# Mutating an antibody Fv against a GIY-YIG domain protein

The target was a GIY-YIG domain-containing protein from the Parcubacteria group, possibly a single domain of it.

Target sequence: MYFLYVLKSIERGRRYIGIAKDIDKRLFEHNSGRVRSTKAYIPWHVVHKEVYDTKMDARNREAELKRHSWKRNELFNSLGI

The binder was an antibody Fv with a heavy chain (HC) and a light chain (LC).

Starting design: VH: QVQLLESGAVLARPGTSVKISCKASGFNIIGYAIHWVKQRPGQGLEWIGGNNLEEDETMYDPKFQGRVTITADTSTSTVFMELSSLRSEDTAVYYCARRRNTAFAYWGQGTLVTVSS VL: DIQMTQSPSSLSASVGDRVTITCKASQDIYRMLSWYQQKPEKAPKSLIYYANLLADGVPSRFSGSGSGTDYTLTISSLQPEDFATYYCLQLLKFPKTFGGGTKVEIK

Predicted starting complex, target first:
Amino acid sequence: MYFLYVLKSIERGRRYIGIAKDIDKRLFEHNSGRVRSTKAYIPWHVVHKEVYDTKMDARNREAELKRHSWKRNELFNSLGI
Amino acid sequence: QVQLLESGAVLARPGTSVKISCKASGFNIIGYAIHWVKQRPGQGLEWIGGNNLEEDETMYDPKFQGRVTITADTSTSTVFMELSSLRSEDTAVYYCARRRNTAFAYWGQGTLVTVSS
Amino acid sequence: DIQMTQSPSSLSASVGDRVTITCKASQDIYRMLSWYQQKPEKAPKSLIYYANLLADGVPSRFSGSGSGTDYTLTISSLQPEDFATYYCLQLLKFPKTFGGGTKVEIK
Repeated sequence: MYFLYVLKSIERGRRYIGIAKDIDKRLFEHNSGRVRSTKAYIPWHVVHKEVYDTKMDARNREAELKRHSWKRNELFNSLGI
Repeated sequence: QVQLLESGAVLARPGTSVKISCKASGFNIIGYAIHWVKQRPGQGLEWIGGNNLEEDETMYDPKFQGRVTITADTSTSTVFMELSSLRSEDTAVYYCARRRNTAFAYWGQGTLVTVSS
Repeated sequence: DIQMTQSPSSLSASVGDRVTITCKASQDIYRMLSWYQQKPEKAPKSLIYYANLLADGVPSRFSGSGSGTDYTLTISSLQPEDFATYYCLQLLKFPKTFGGGTKVEIK
């Protein structure tokens, strides 16, 4: 079981999209400065998650949101983020 | 693009088995679960099970556990559902489906199985 | 298992009517819910994913709302092609579970 997740920086308003098998473990890695792309905007919190049956399903959703700004905006608007 | 093509209708006797195929095109079945859905005449939709070839694992609804087997042949891009010990209440249309996002976006055309004496 | 209670089981409506269909989950499903339309002798068609996002090519008269355990499909102005049976599906947990369906008929 895999998750698509969205983080939001508590203080900076920046968002990050990723996938993980364990969101809590992955959030800890982000907030510990172990992820180069996100360490400048610590602290982060999870603002959205989706559950997928396979890693590939989750990766396709991630790619869709990263590649297509209108899909990403549709999601963020629906969540008020 | 993504297509799911199911095998033809089946007439079966009670107590026998049926094996339905779902041939996938436009994607690699190793990376995507194929789900199976039952619909009795005039009734609603019922989830049966789904495979996960990445982790070599199959999930079944407990109501079907022990009578249904989902298998795959990656060389032919085909997923199979076998239902054993057939009864009259197994008369139904059986769909295969694949997710996109949080929905079953792709469906086979359905396979009618008729169980009669 | 997560039970999905869909209501009403059927309704009669006229072209132009606003139609509302509800699904209630036995526990929080965190918007992991989708809506489907099915016409006789056809496979279901995906309408809504993630509770309120339109699938590609679905007319904007269809909308979804809700969170937690309570979810709603709305058709703002019913068209002749919308007479069908509608289903919700939760995709949070195995076994995946459908609502019982709502048949929308011509008044």

The site ran from a strand (His48 to Tyr52) through a loop (Asp53 and Thr54) into helices bearing Met56, Arg61, Glu64, Lys71 and Glu74. Binder residues are marked HC or LC, and unmarked residues belong to the target. Numbering is sequential along each chain and follows no antibody scheme.

All structures and outcomes here were computed, and none was measured. Each candidate was built on the running best and compared with it.

## LC D56R

The predicted effect of LC D56R on binding was severely detrimental. LC Asp56, in CDR-L2, had formed a salt bridge with Lys71, whereas the candidate could not be placed reliably on the target. Replacing that attraction with two facing positive charges was the likely cause.

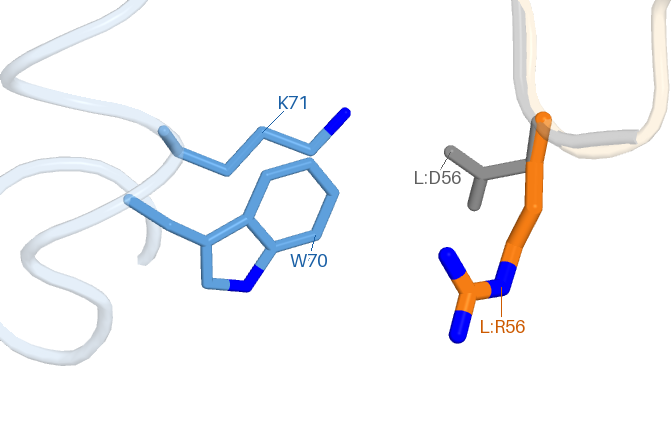
LC D56R overlaid on the earlier pose near Trp70 and Lys71, with the old side chain gray, the new one orange and target residues blue. These views use one predicted model apiece and draw its polar contacts as dashes; the discussion ignores those that don't recur across predictions.

## HC A33V

With HC A33V, affinity was predicted to rise. HC Ala33, in CDR-H1, had grazed Asp53, Thr54 and Asp57. Valine grazed only the first two, and HC Tyr32 stopped packing against Asn60. These contacts did not explain the gain, although valine may have filled the space beside the target loop better. This candidate became the running best.

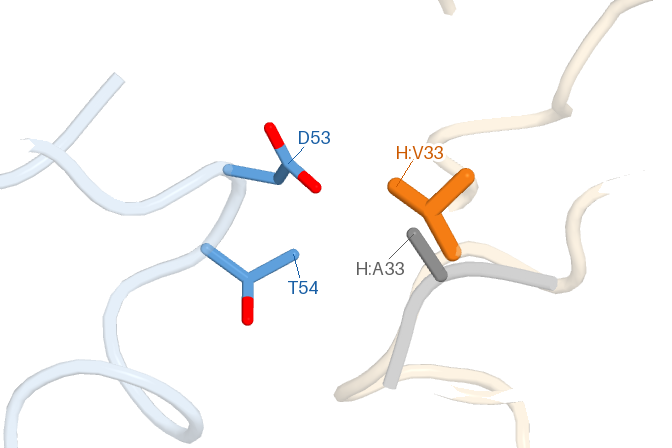
HC A33V beside Asp53 and Thr54.

## HC R99L

HC R99L appeared, in the model, to impair binding greatly. HC Arg99, in CDR-H3, had hydrogen-bonded to the Val51 backbone, lain against Tyr52 and formed a salt bridge with Asp53. Leucine could supply neither polar interaction, which probably explains why no dependable binding geometry emerged.

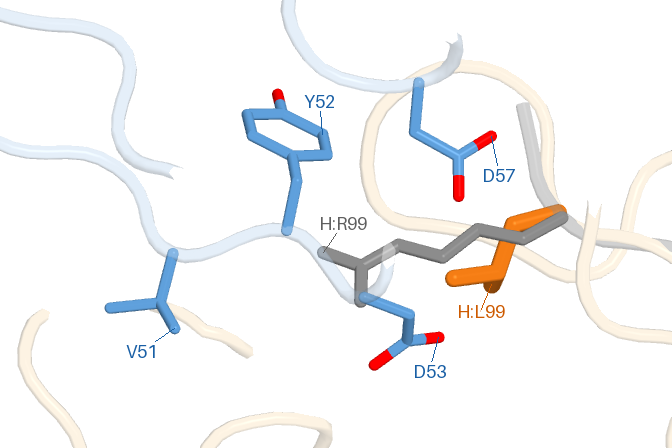
HC R99L overlaid on the earlier pose, with Val51, Tyr52, Asp53 and Asp57.

## HC G31V

What HC G31V did to predicted binding was essentially nothing. This CDR-H1 position kept its backbone hydrogen bond to Thr54, and valine added packing against Met56.

Elsewhere, HC Thr102 settled against Tyr52, while LC Arg31 and LC Tyr49 gained hydrogen bonds to Ser78 and Glu64, respectively. HC Arg100 lost its salt bridge with Glu64 but escaped the like charge of Lys71, and LC Leu53 left Glu74. Gains and losses apparently cancelled, and glycine was retained.

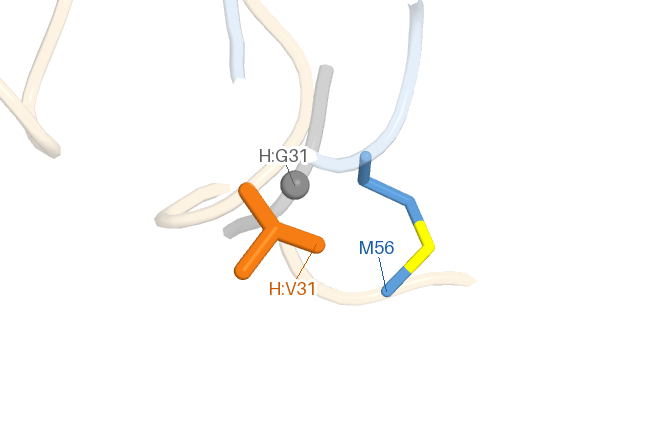
HC G31V beside Met56.

## HC N52Y

HC N52Y was predicted to render the binder less potent than the running best. HC Asn52, in CDR-H2, had hydrogen-bonded to the Asp53 backbone, whereas tyrosine rested against Thr54. HC Glu54 also lost its hydrogen bond to the Lys55 backbone, and HC Glu55 its salt bridge with Lys21. The larger side chain may have displaced this part of the CDR.

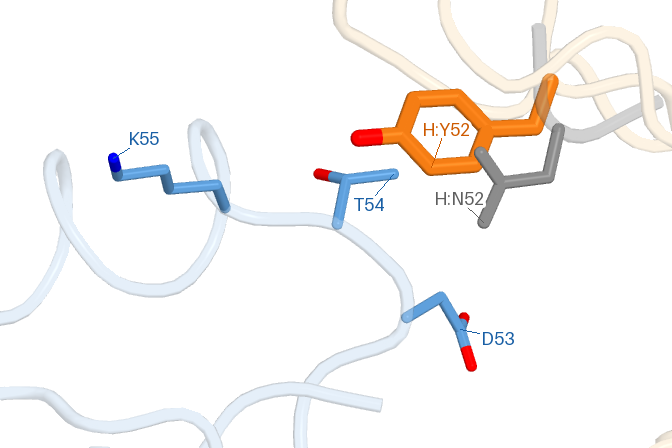
HC N52Y with Asp53, Thr54 and Lys55.

## LC L53Y

The computed effect of LC L53Y was detrimental. Leucine and tyrosine at this CDR-L2 position both packed against Glu74, so the contacts left the decline unexplained. The rigid ring may have fitted the helical surface less well.

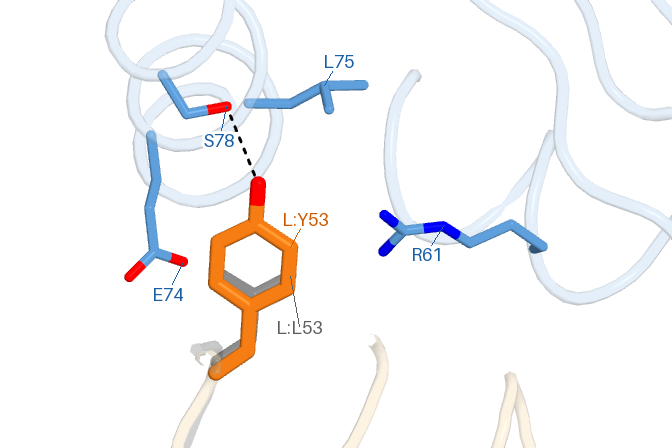
LC L53Y with Arg61, Glu74, Leu75 and Ser78.

## HC R99Y

With HC R99Y, affinity was expected to fall sharply. The contacts of HC Arg99 with Val51, Tyr52 and Asp53 gave way to a complex that could not be modelled with confidence. Tyrosine can both pack and donate a hydrogen bond, so its result suggested that arginine's charge and reach mattered.

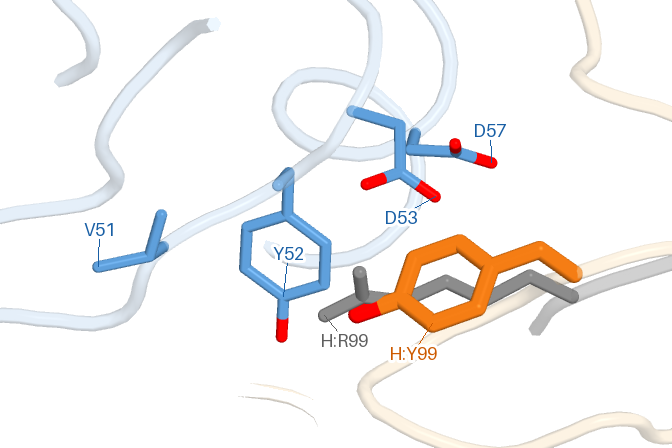
HC R99Y overlaid on the earlier pose, with Val51, Tyr52, Asp53 and Asp57.

## HC V33Q

HC V33Q appeared to impair predicted binding severely. HC Val33 had touched Asp53 and Thr54 only lightly, yet glutamine left the Fv without a reliable placement. There was probably too little room for a longer, polar side chain.

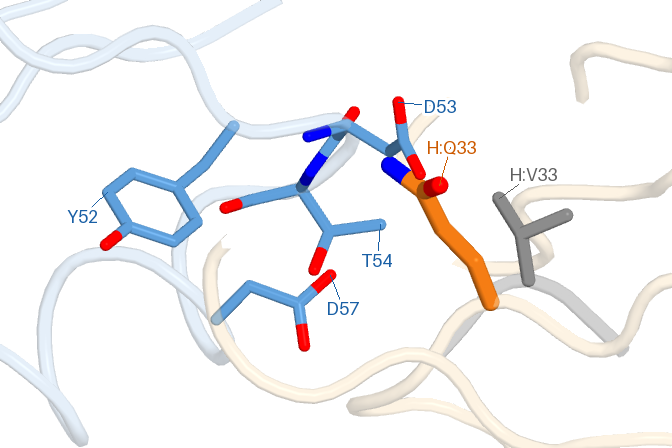
HC V33Q overlaid on the earlier pose, with Tyr52, Asp53, Thr54 and Asp57.

## HC N52E

What HC N52E did to modelled binding was reduce it. Like tyrosine, glutamate traded the hydrogen bond to the Asp53 backbone for packing against Thr54. The links from HC Glu54 to Lys55 and from HC Glu55 to Lys21 vanished again. The same losses from two such different residues pointed to a need for asparagine's short, hydrogen-bonding amide.

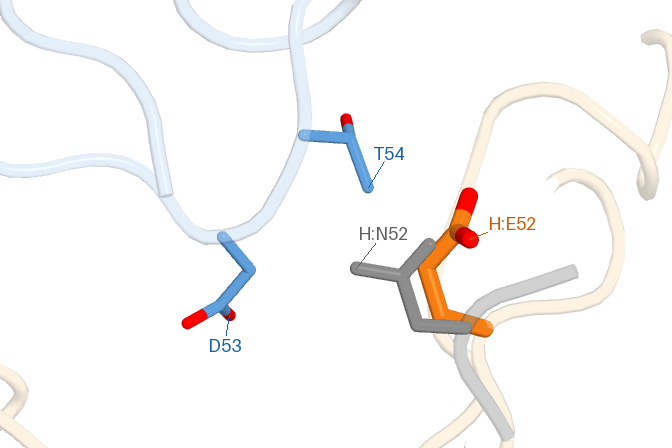
HC N52E beside Asp53 and Thr54.

## HC V33G

HC V33G was predicted to make the binder far less potent. Glycine grazed Met56 instead of Asp53 and Thr54, and its neighbors shifted. The HC Gly31 backbone hydrogen bond moved from Thr54 to Asn60, HC Tyr32 left Met56 and Asp57 for Asn60, and HC Asn52 met Met56. A compact side chain at HC 33 thus seemed to keep CDR-H1 in register with the target.

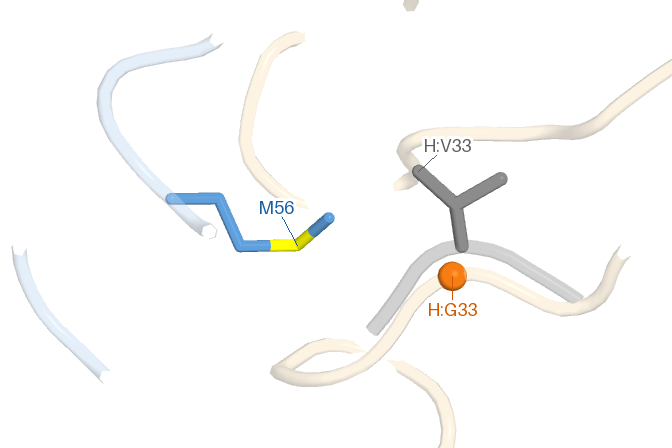
HC V33G near Met56, with the old binder overlaid on the new pose.

## LC Y50S

The modelled effect of LC Y50S was strongly detrimental. LC Tyr50, in CDR-L2, had hydrogen-bonded to His48 and packed against His48, Glu50 and Leu75. Serine instead hydrogen-bonded to Arg61. LC Tyr49 gained hydrogen bonds to Glu64 and Lys71, while LC Phe94 lost its packing against Asp53. The new polar contacts apparently could not replace the surface the ring had covered.

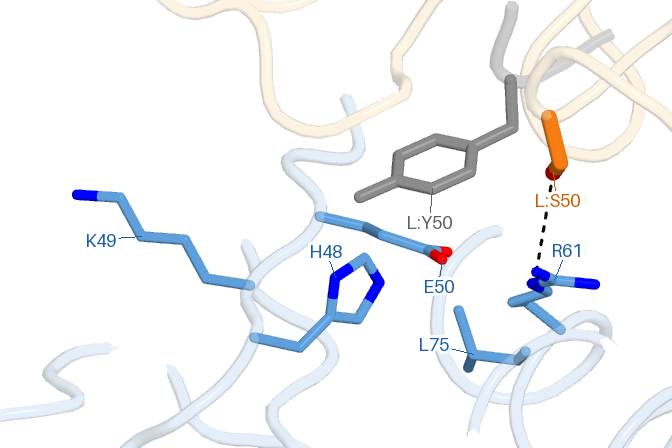
LC Y50S with His48, Lys49, Glu50, Arg61 and Leu75.

## LC M32E

With LC M32E, affinity was predicted to increase. Glutamate at this CDR-L1 position preserved methionine's packing against Glu50 and Val51 and added a hydrogen bond to the Val51 backbone. LC Tyr50 switched its hydrogen bond from His48 to the Lys49 backbone, and framework residue LC Tyr49 gained one to Arg61. Pairing with the strand's exposed backbone plausibly outweighed the cost of placing an acid near Glu50. This candidate became the running best.

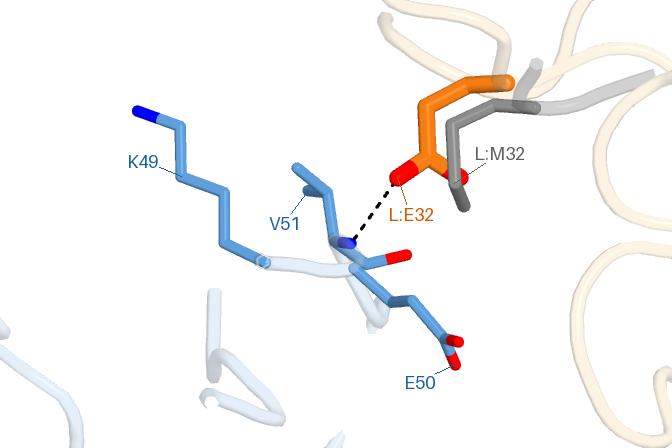
LC M32E with Lys49, Glu50 and Val51.

## LC Y50Q

LC Y50Q appeared to have little effect on predicted binding. Glutamine still lay against Glu50 but gave up tyrosine's packing against His48 and its hydrogen bond to the Lys49 backbone. LC Tyr49 also lost its bond to Arg61.

Reaching Glu50, which serine had not done, may have been sufficient. However, only the glutamine candidate carried LC Glu32, so the comparison was imperfect. Tyrosine was retained.

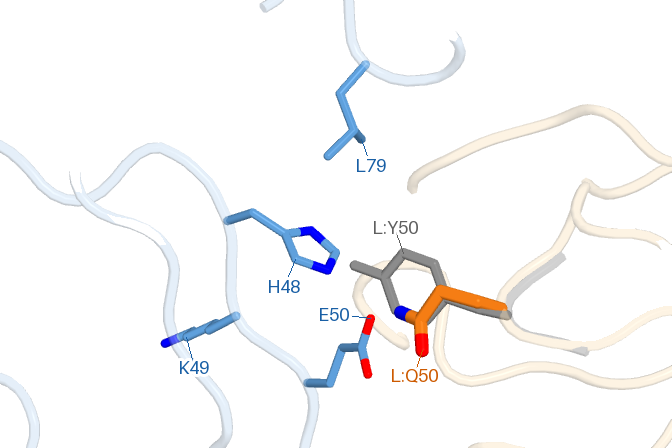
LC Y50Q with His48, Lys49, Glu50 and Leu79.

## LC N52A

What LC N52A did to computed binding was next to nothing. LC Asn52, in CDR-L2, had only brushed Ser78, and alanine made no persistent contact. This peripheral position seemed to contribute little, and the mutation was not kept.

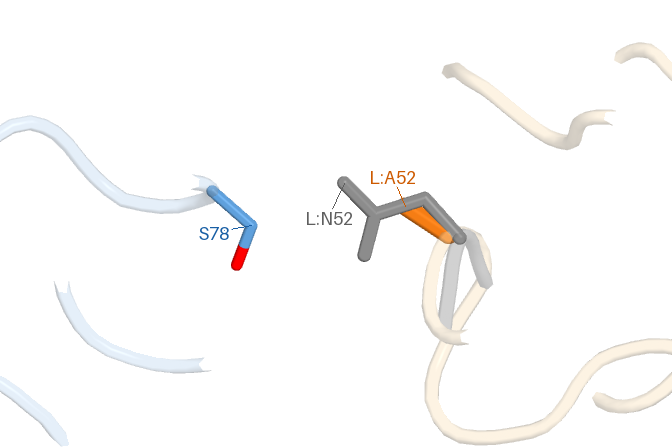
LC N52A near Ser78.

## HC R99E

HC R99E was expected to leave the binder much less potent. Once more, removing the arginine that engaged Val51, Tyr52 and Asp53 yielded no trustworthy complex. Glutamate probably repelled Asp53, but the neutral replacements had also fared very poorly, so losing arginine seemed explanation enough.

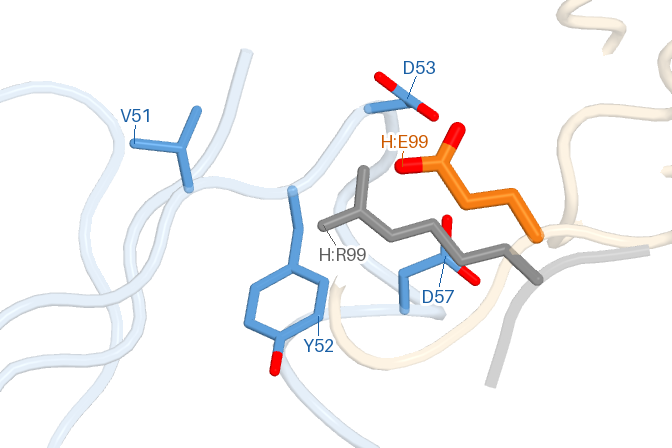
HC R99E overlaid on the earlier pose, with Val51, Tyr52, Asp53 and Asp57.

## HC G31D

The predicted effect of HC G31D was unfavorable. Aspartate kept glycine's backbone hydrogen bond to Thr54 and added packing against Met56, just as valine had. Since valine had been tolerated, the likely cost was placing a charge against nonpolar methionine.

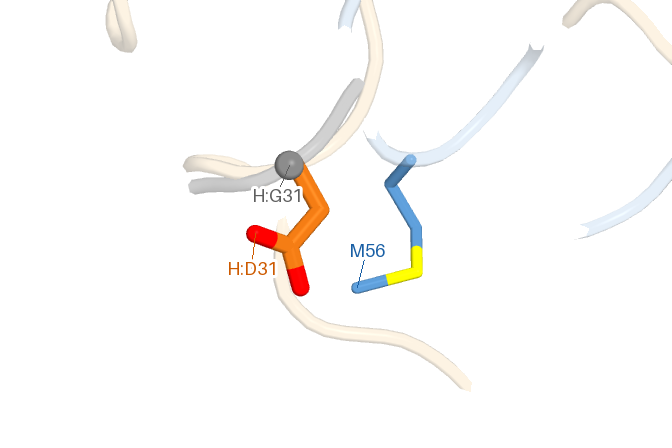
HC G31D beside Met56.

## HC T102I

With HC T102I, modelled affinity fell. HC Thr102, in CDR-H3, had made only slight contact with Tyr52. Isoleucine packed against that ring, but LC Tyr49 lost its hydrogen bond to Arg61. The extra bulk may have disturbed the neighboring light chain more than it helped.

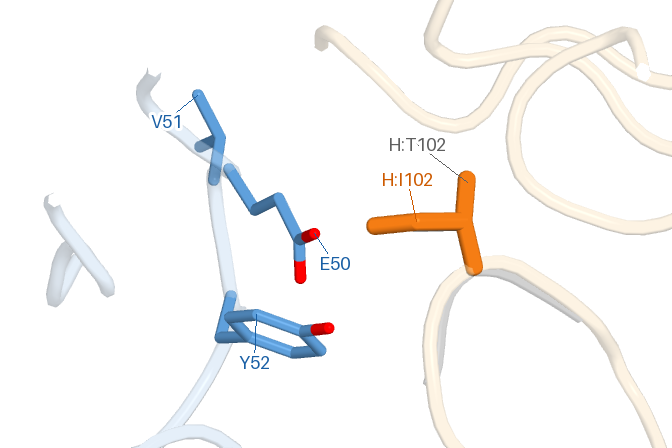
HC T102I with Glu50, Val51 and Tyr52.

## The final design

The best design overall was HC A33V + LC M32E. It was predicted to bind far better than the starting design, although confidence in its modelled interface was only moderate.

Final sequence: VH: QVQLLESGAVLARPGTSVKISCKASGFNIIGYVIHWVKQRPGQGLEWIGGNNLEEDETMYDPKFQGRVTITADTSTSTVFMELSSLRSEDTAVYYCARRRNTAFAYWGQGTLVTVSS VL: DIQMTQSPSSLSASVGDRVTITCKASQDIYRELSWYQQKPEKAPKSLIYYANLLADGVPSRFSGSGSGTDYTLTISSLQPEDFATYYCLQLLKFPKTFGGGTKVEIK

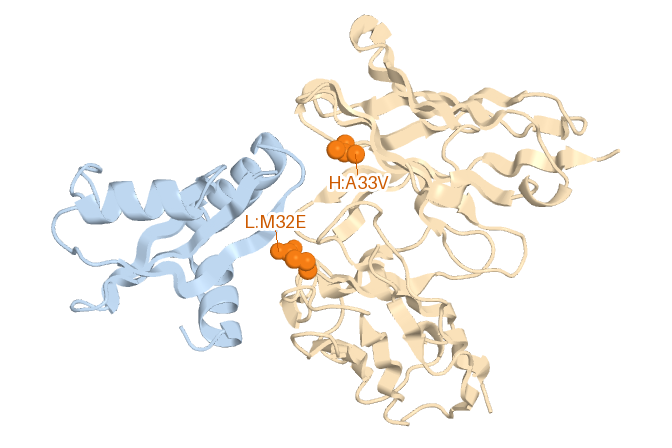
The final complex, with the target pale blue, the binder pale orange and the side chains of HC A33V + LC M32E as orange spheres.

## What the target wanted from a binder

The predictions favored precise polar contacts with the strand and loop from Val51 to Thr54. Central among these was the long, positive HC Arg99, which engaged Val51, Tyr52 and Asp53 together. The preferred partners for the target's backbone were glutamate at LC 32, for Val51, and asparagine at HC 52, for Asp53. At the other end of the site, Lys71 favored an acid at LC 56. HC Tyr32, HC Arg100 and LC Lys96 also contacted the target but were never varied.

For shape, the predictions favored compact valine at HC 33 and a side chain at LC 50 long enough to reach Glu50, either tyrosine or, alongside LC Glu32, glutamine. HC 31 tolerated valine, and LC 52 tolerated alanine.

They argued against replacing HC Arg99, reversing the charge at LC 56, shrinking LC 50 to serine, putting glycine or glutamine at HC 33, and placing an acid at HC 31. Larger side chains at HC 52, HC 102 and LC 53 were also disfavored, and added packing did not make up for lost hydrogen bonds at either HC position.